Designing a small helical binder for a DNA-binding protein

A tryptophan on a β-strand is the most distinctive residue of the site studied here. The target, a DNA-binding protein, presents it beside a stretch of hydrophobic side chains from helices and strands, with acidic residues at the margins.

Target sequence: MTGPAEEPFIAAVKPLVDAMGGEMLPPDEAGLEDVVLSWEGADVVAVRLPQLADSLDHILAAMERRQGRPLADLDRRTKQEVVRALEARGAFAVRHGVETVASALGVSRFTVYNYLNREKGT

The starting design was a 66-residue minibinder that met this surface with two helices.

Starting sequence: SNKEKAEKLELAIEALMQFRSKLIKQLEEKEKTGTASPGYRAFRKRIIAMLGKHIERLKKEKAKLQ

Predicted starting complex, target first:
């Protein structure tokens, strides 16, 4: 079953999978979104890519579609509402979430923190 | 030997080409059905490009062994 090429095959892919934040798993455990890699007619390994950054970017893009314009073009009051909605959805528990939201809104991280703290300070 | 190094590079190239090809097909399918979020698309395009560059580097490395 396992041929001599399987270990070099996995060794070729693994460093790149690790660099992109993915994981390797047995091919028979692969889900619909996982990538199964085969060699000489046998499934060797499956790759699962990370979902976390995609989820925040997805949420931001959905908000832009609902607003009908880039989030950066929103007025200050509306930007504050976007930050509150994102906080409620856990956006700021995500690694680099504050930086990502600040970039999308066209404001500094300081401004995002201010929007979050104003809600609490009253 | 150069022969052994070339065989390892060919296997790596084929593995990475397969990986890249399947990622392209997944992205195309999601775009076709309208289910590719902008974040999903951006991340997957970046990964596809990175694999392409790495494949080209390996092809050049293999060519030096001939």
């Amino acid at each position: 079953m396992t041929g001599p090429a399987e270990e070099p095959f996995i060794a070729a892919v693994k460093p790149l999978v690790d660099a992109m934040g993915g994981e390797m798993l047995p091919p028979d455990e692969a889900g619909l979104e996982d990538v199964v890699l085969s060699w000489e007619g046998a499934d060797v390994v499956a790759v699962r890519l990370p979902q976390l950054a995609d989820s925040l970017d997805h949420i931001l893009a959905a908000m832009e579609r609902r607003q009908g314009r880039p989030l950066a073009d929103l007025d200050r009051r509306t930007k504050q509402e976007v930050v509150r909605a994102l906080e409620a959805r856990g956006a700021f528990a995500v690694r680099h979430g504050v930086e990502t939201v600040a970039s999308a809104l066209g404001v500094s991280r300081f401004t995002v923190y201010n929007y979050l703290n104003r809600e609490k300070g009253t | 030997s150069n022969k052994e190094k070339a065989e390892k590079l060919e296997l790596a190239i084929e593995a990475l080409m397969q990986f890249r090809s399947k990622l392209i097909k997944q992205l195309e399918e999601k775009e076709k059905t309208g289910t590719a979020s902008p974040g999903y698309r951006a991340f997957r395009k970046r990964i596809i490009a990175m694999l392409g560059k790495h494949i080209e580097r390996l092809k050049k490395e293999k060519a030096k062994l001939q």

All structures and binding effects described here are computed predictions, not measurements. Each mutant was made from the current lead, initially the starting design, and compared with it. Mutations always refer to the binder.

L11F replaced a first-helix leucine that lay against the target's Pro8, Phe9 and Trp39. The modelled interface deteriorated. The ring reached the target's Ala5 but lost Phe9, and the binder's Phe19 lost target Val13, suggesting that a rigid aromatic group fitted this corner poorly.

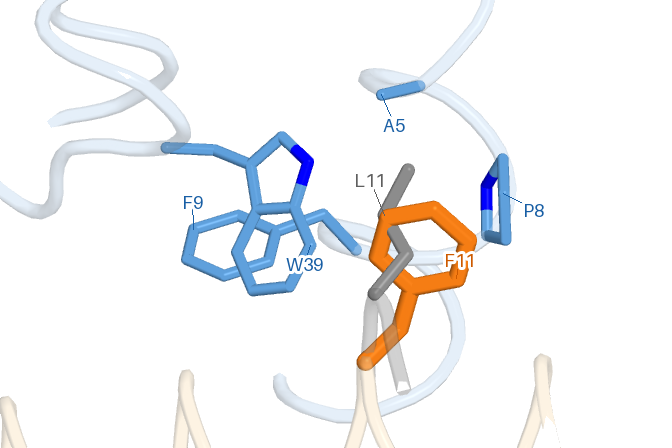
L11F beside target Ala5, Pro8, Phe9 and Trp39, with the old side chain gray, the new one orange and target residues blue. Each close-up shows one of several predicted models, with close polar atoms joined by dashes; some don't hold up in repeat predictions, and the text doesn't count them.

P38Q changed a second-helix proline with no steady target contact. Computed binding stayed about level. The glutamine found no partner either.

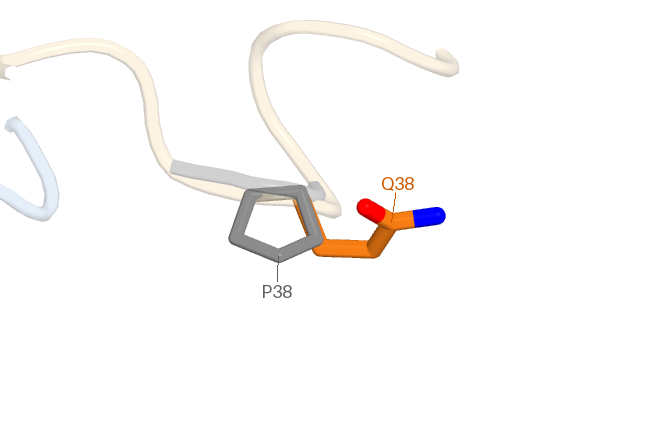
P38Q, with the old binder laid onto the new pose and no target residue close enough to draw.

R44A shortened a second-helix arginine that rested on the target's Leu49. Computed binding went down sharply, and no reliable bound arrangement emerged. Arginine has a hydrocarbon stem as well as a charged tip, and alanine was probably too short to replace that stem against the leucine.

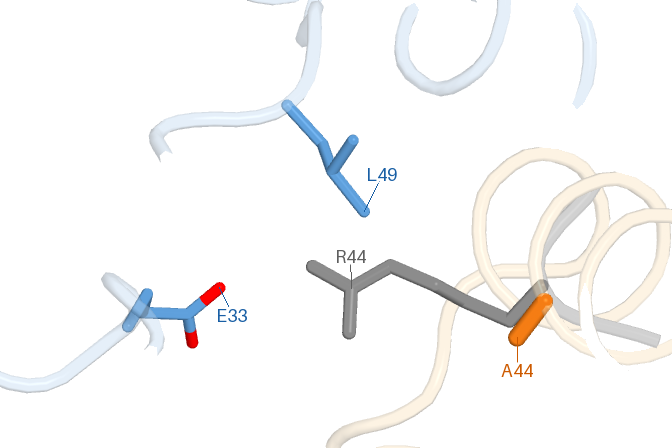
R44A laid onto the earlier design's pose, with target Glu33 and Leu49.

L11K put a charged side chain in place of the leucine touching target Pro8, Phe9 and Trp39. Predicted binding hardly changed. The lysine kept Trp39 and hydrogen-bonded to the target's Ala5 backbone, perhaps making up for the packing it lost.

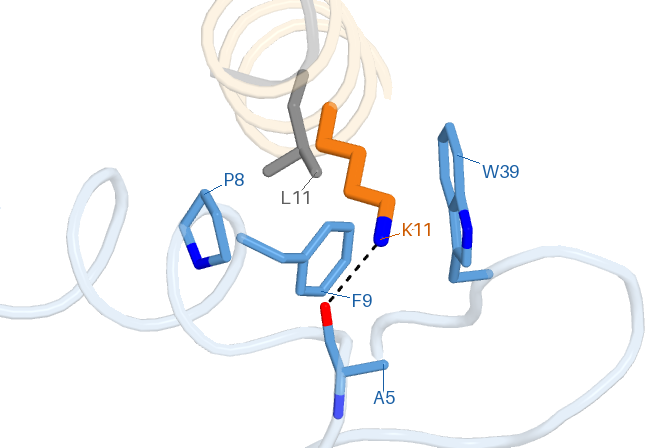
L11K with target Ala5, Pro8, Phe9 and Trp39.

K8D reversed the charge of a first-helix residue that had no lasting contact with the target. The modelled interface improved, and this mutant became the current lead. The aspartate made no steady contact either, although the binder's Ser37 gained a distant hydrogen bond to target Asp57. The local contacts do not explain the gain.

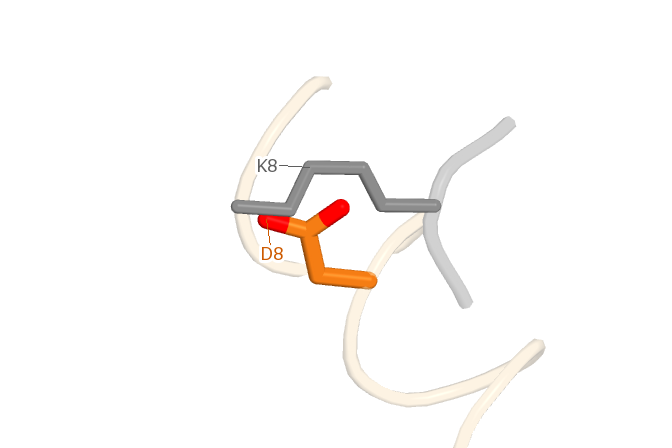
K8D, with no target residue near enough to draw.

F19L altered the first-helix phenylalanine seated among the target's Val13, Val17, Met20, Val35, Leu37 and Val47. This mutant was predicted to bind more weakly. Leucine retained the strand residues but lost Val13, Val17 and Met20 on the helix side, so it was apparently too small to span the pocket.

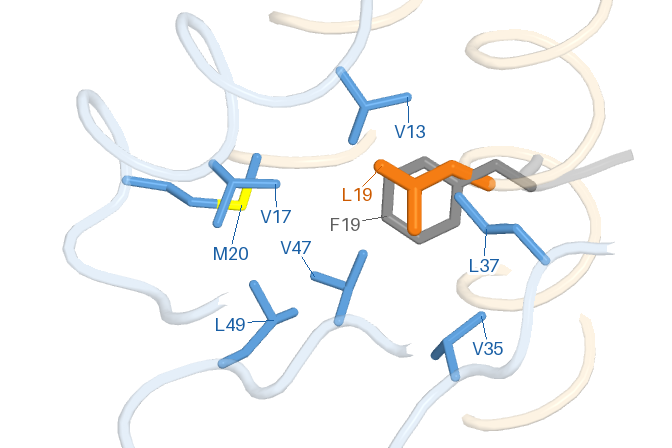
F19L among target Val13, Val17, Met20, Val35, Leu37 and Val47.

A12G+L51A trimmed a first-helix alanine that grazed the target's Ala12 and a second-helix leucine that packed against the target's Leu16. Computed binding was essentially unchanged, and neither mutation was kept. Ala51 only brushed that leucine, and the binder's Leu16 and His54 lost it, while the first helix gained contacts with target Ala5, Pro8 and Ala12. Gains and losses may have cancelled.

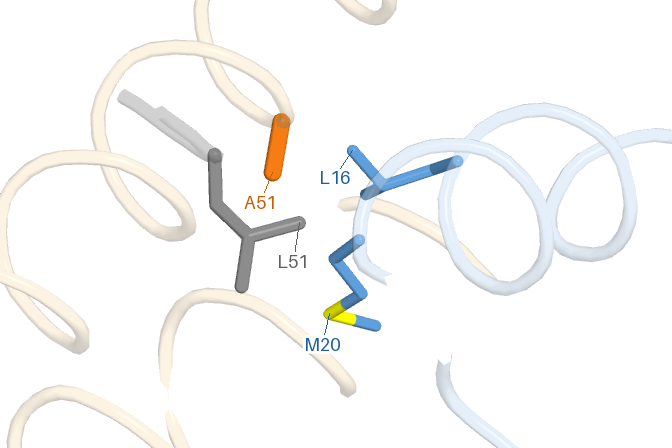
L51A with target Leu16 and Met20.

I47R replaced a second-helix isoleucine lying on the target's Met20. The modelled interface deteriorated severely. Arginine reached target Met20 and Leu49, but the binder shifted, its Arg44 left Leu49, and its Ser37 lost the bond to Asp57. A long, charged side chain was probably hard to accommodate on this hydrophobic patch.

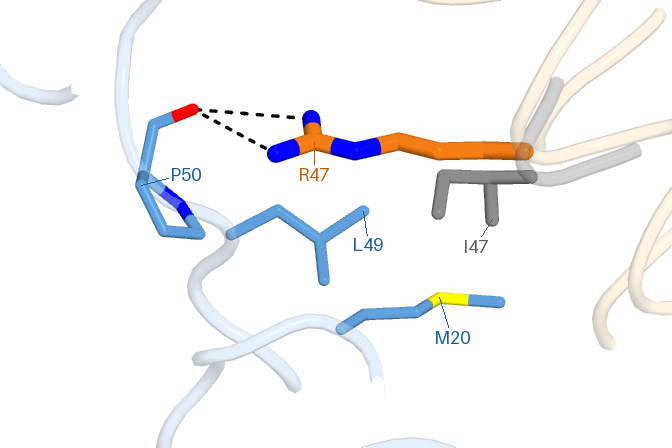
I47R with target Met20, Leu49 and Pro50.

F19T put a small polar residue in place of the ring bridging the target's helix and strands. Predicted binding fell steeply, and the binder could not be placed with confidence. Together with F19L, this suggests that the less hydrophobic bulk the pocket received, the worse the design fared.

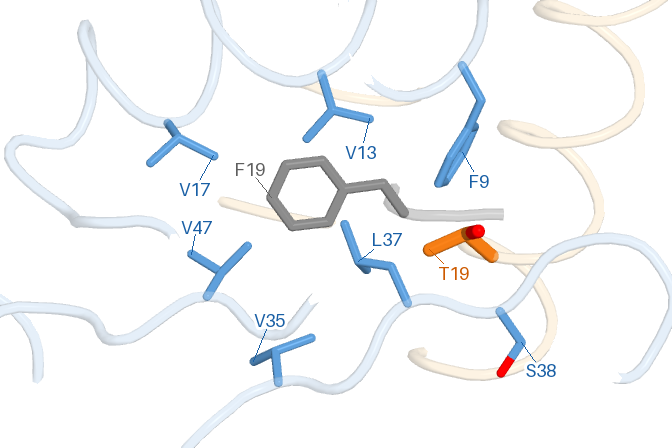
F19T with nearby target residues, including Val13, Val17, Val35, Leu37 and Val47.

L11I+G39A changed the leucine on target Pro8, Phe9 and Trp39, along with a second-helix glycine whose backbone hydrogen-bonded to target Asp57. The pair was predicted to bind more tightly and became the current lead. Ile11 kept the leucine's partners and added Ala5, Ala39 packed against Asp57, and the binder's Asp8 now touched target Pro8. Isoleucine may have fitted the corner better, and alanine generally stabilizes helices relative to glycine, but neither mutation was tested alone.

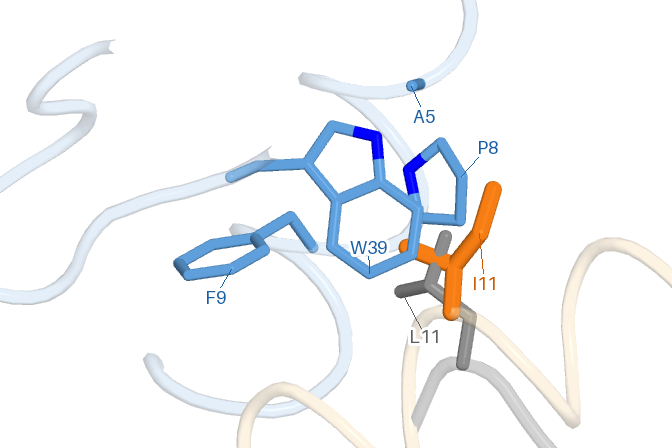
L11I with target Ala5, Pro8, Phe9 and Trp39.

E14K+R41N changed a first-helix glutamate lying against the target's Trp39 and a second-helix arginine with no steady partner. Computed binding went down. Lys14 still touched the tryptophan and Asn41 remained free, so the contacts reveal neither the cause nor which mutation was responsible.

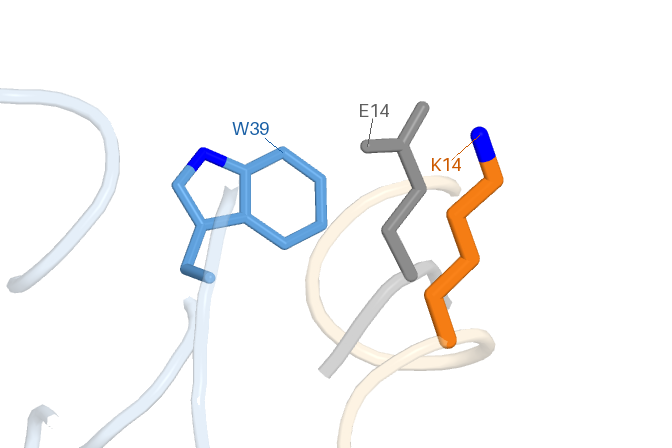
E14K beside target Trp39.

S37T added a methyl group to a loop serine that by then only skimmed the target's Asp54 and His58. The modelled interface was about as good as before. Threonine made no steady contact, suggesting that the serine's light touch had contributed little.

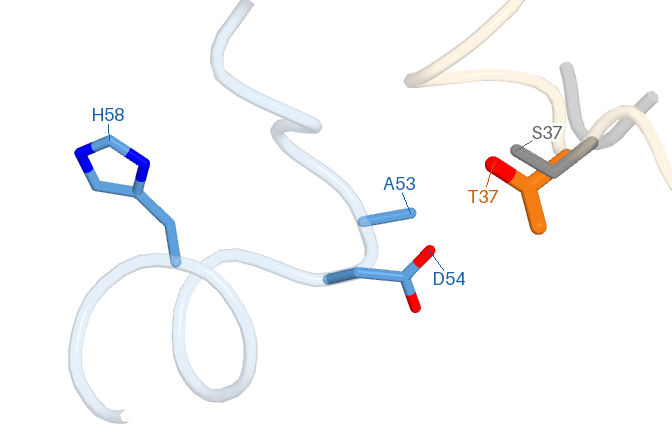
S37T near target Ala53, Asp54 and His58.

Q18W+A39R enlarged two binder residues. Gln18, in the first helix, had packed on target Leu37 and hydrogen-bonded to the Ser38 backbone, while Ala39 had rested on target Asp57. The mutant was predicted to bind far more weakly, with no dependable placement on the target. Losing the backbone bond or crowding either spot could account for this, and the two effects cannot be separated.

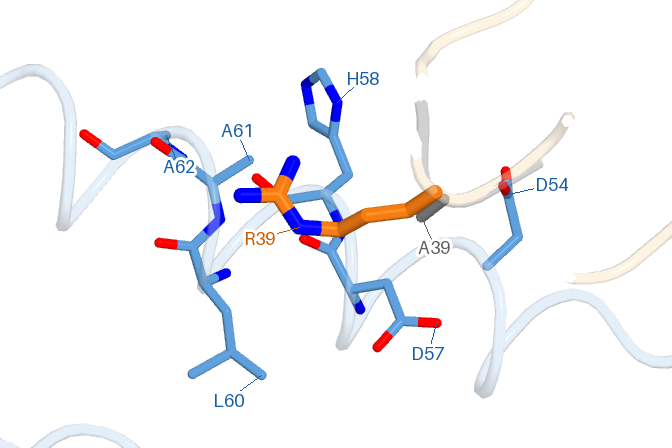
A39R laid onto the earlier design's pose, with target residues including Asp54, Asp57 and His58.

A12G, now alone, removed a methyl group that lightly touched the target's Pro8 and Ala12. Computed binding went up, making this the current lead. Glycine kept the same faint contacts, and the binder's Met50 regained a contact with target Met20. The helices may have settled together more comfortably, though the contacts do not establish this. The result also hints that L51A had offset a benefit in the earlier pair, albeit in a different background.

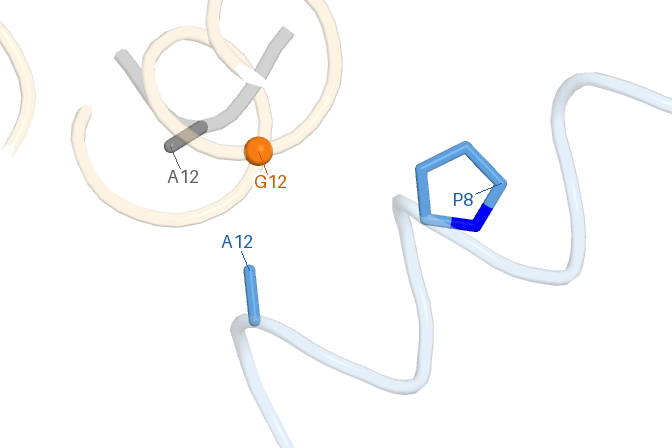
A12G with target Pro8 and Ala12.

F43L+R44A reduced neighboring second-helix residues that covered the target's Pro50 and Leu49, respectively. The modelled interface deteriorated greatly. Leu43 still met Pro50, but Ala44 had no steady partner, and the binder's Phe19, Ile47 and Leu51 lost target Val17, Leu49 and Leu16, respectively. Since R44A alone had been very damaging, it probably sufficed here, leaving the effect of F43L unknown.

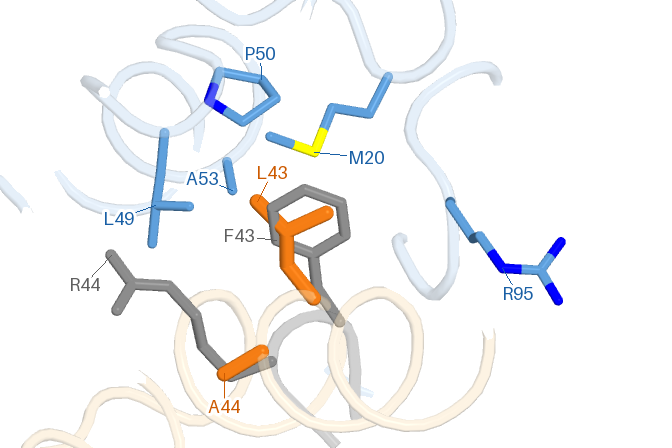
F43L+R44A with target residues including Met20, Leu49 and Pro50.

A6I enlarged a first-helix alanine that made no steady target contact. Predicted binding held about steady. The isoleucine also stayed clear of the target, so its extra hydrophobic surface presumably went unused.

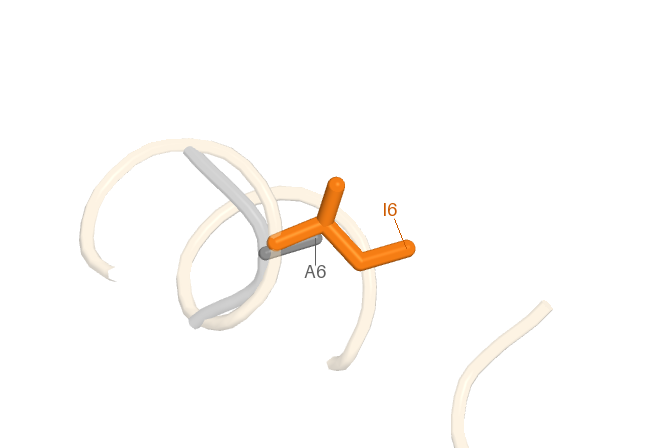
A6I, with no target residue within drawing range.

E61K reversed a charge late in the second helix, away from the interface. Computed binding barely moved, and the lysine gained no target partner.

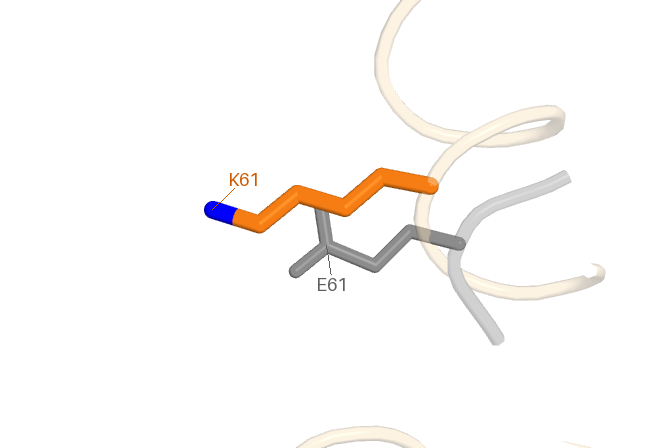
E61K, with no target residue close enough to show.

K45R exchanged one basic side chain for another at a second-helix position without steady target contact. The modelled interface was much the same. Unlike its neighbor Arg44 in the binder, Arg45 did not engage the target.

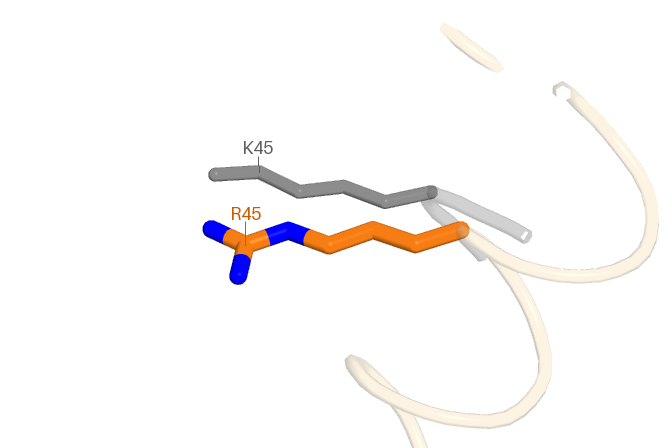
K45R, with no target residue near enough to appear.

The best design overall carried K8D+L11I+A12G+G39A. It was predicted to bind much more tightly than the starting design, with a confidently modelled interface.

Final sequence: SNKEKAEDLEIGIEALMQFRSKLIKQLEEKEKTGTASPAYRAFRKRIIAMLGKHIERLKKEKAKLQ

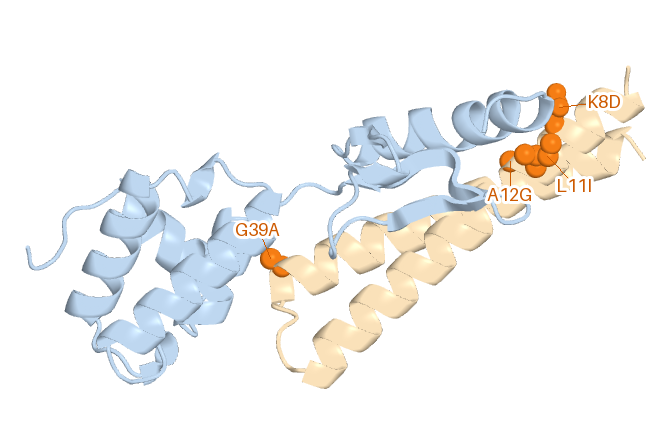
The final complex, with the target pale blue, the binder pale orange and side chains that differ from the start as orange spheres.

For this target, the predictions favor a large hydrophobic ring at binder position 19, spanning the pocket from the target's Val17 and Met20 to its Val35, Leu37 and Val47. They also favor a long side chain such as arginine at position 44 to cover target Leu49, and an uncharged, hydrophobic one such as isoleucine at position 47 against target Met20. Around this core, the binder's Leu16, Met50, Leu51 and His54 covered the target's Leu16, while its Gln18, Lys22 and Gln26 hydrogen-bonded to the target backbone, although most of these were never tested individually.

Near the target's Pro8 and Trp39, the predictions favor aspartate at binder position 8, glycine at 12, and isoleucine at 11 when paired with alanine at 39. They argue against phenylalanine at 11, smaller residues at 19, alanine at 44 and arginine at 47, as well as the combinations E14K+R41N and Q18W+A39R. Most single mutations away from the interface made little difference to computed binding.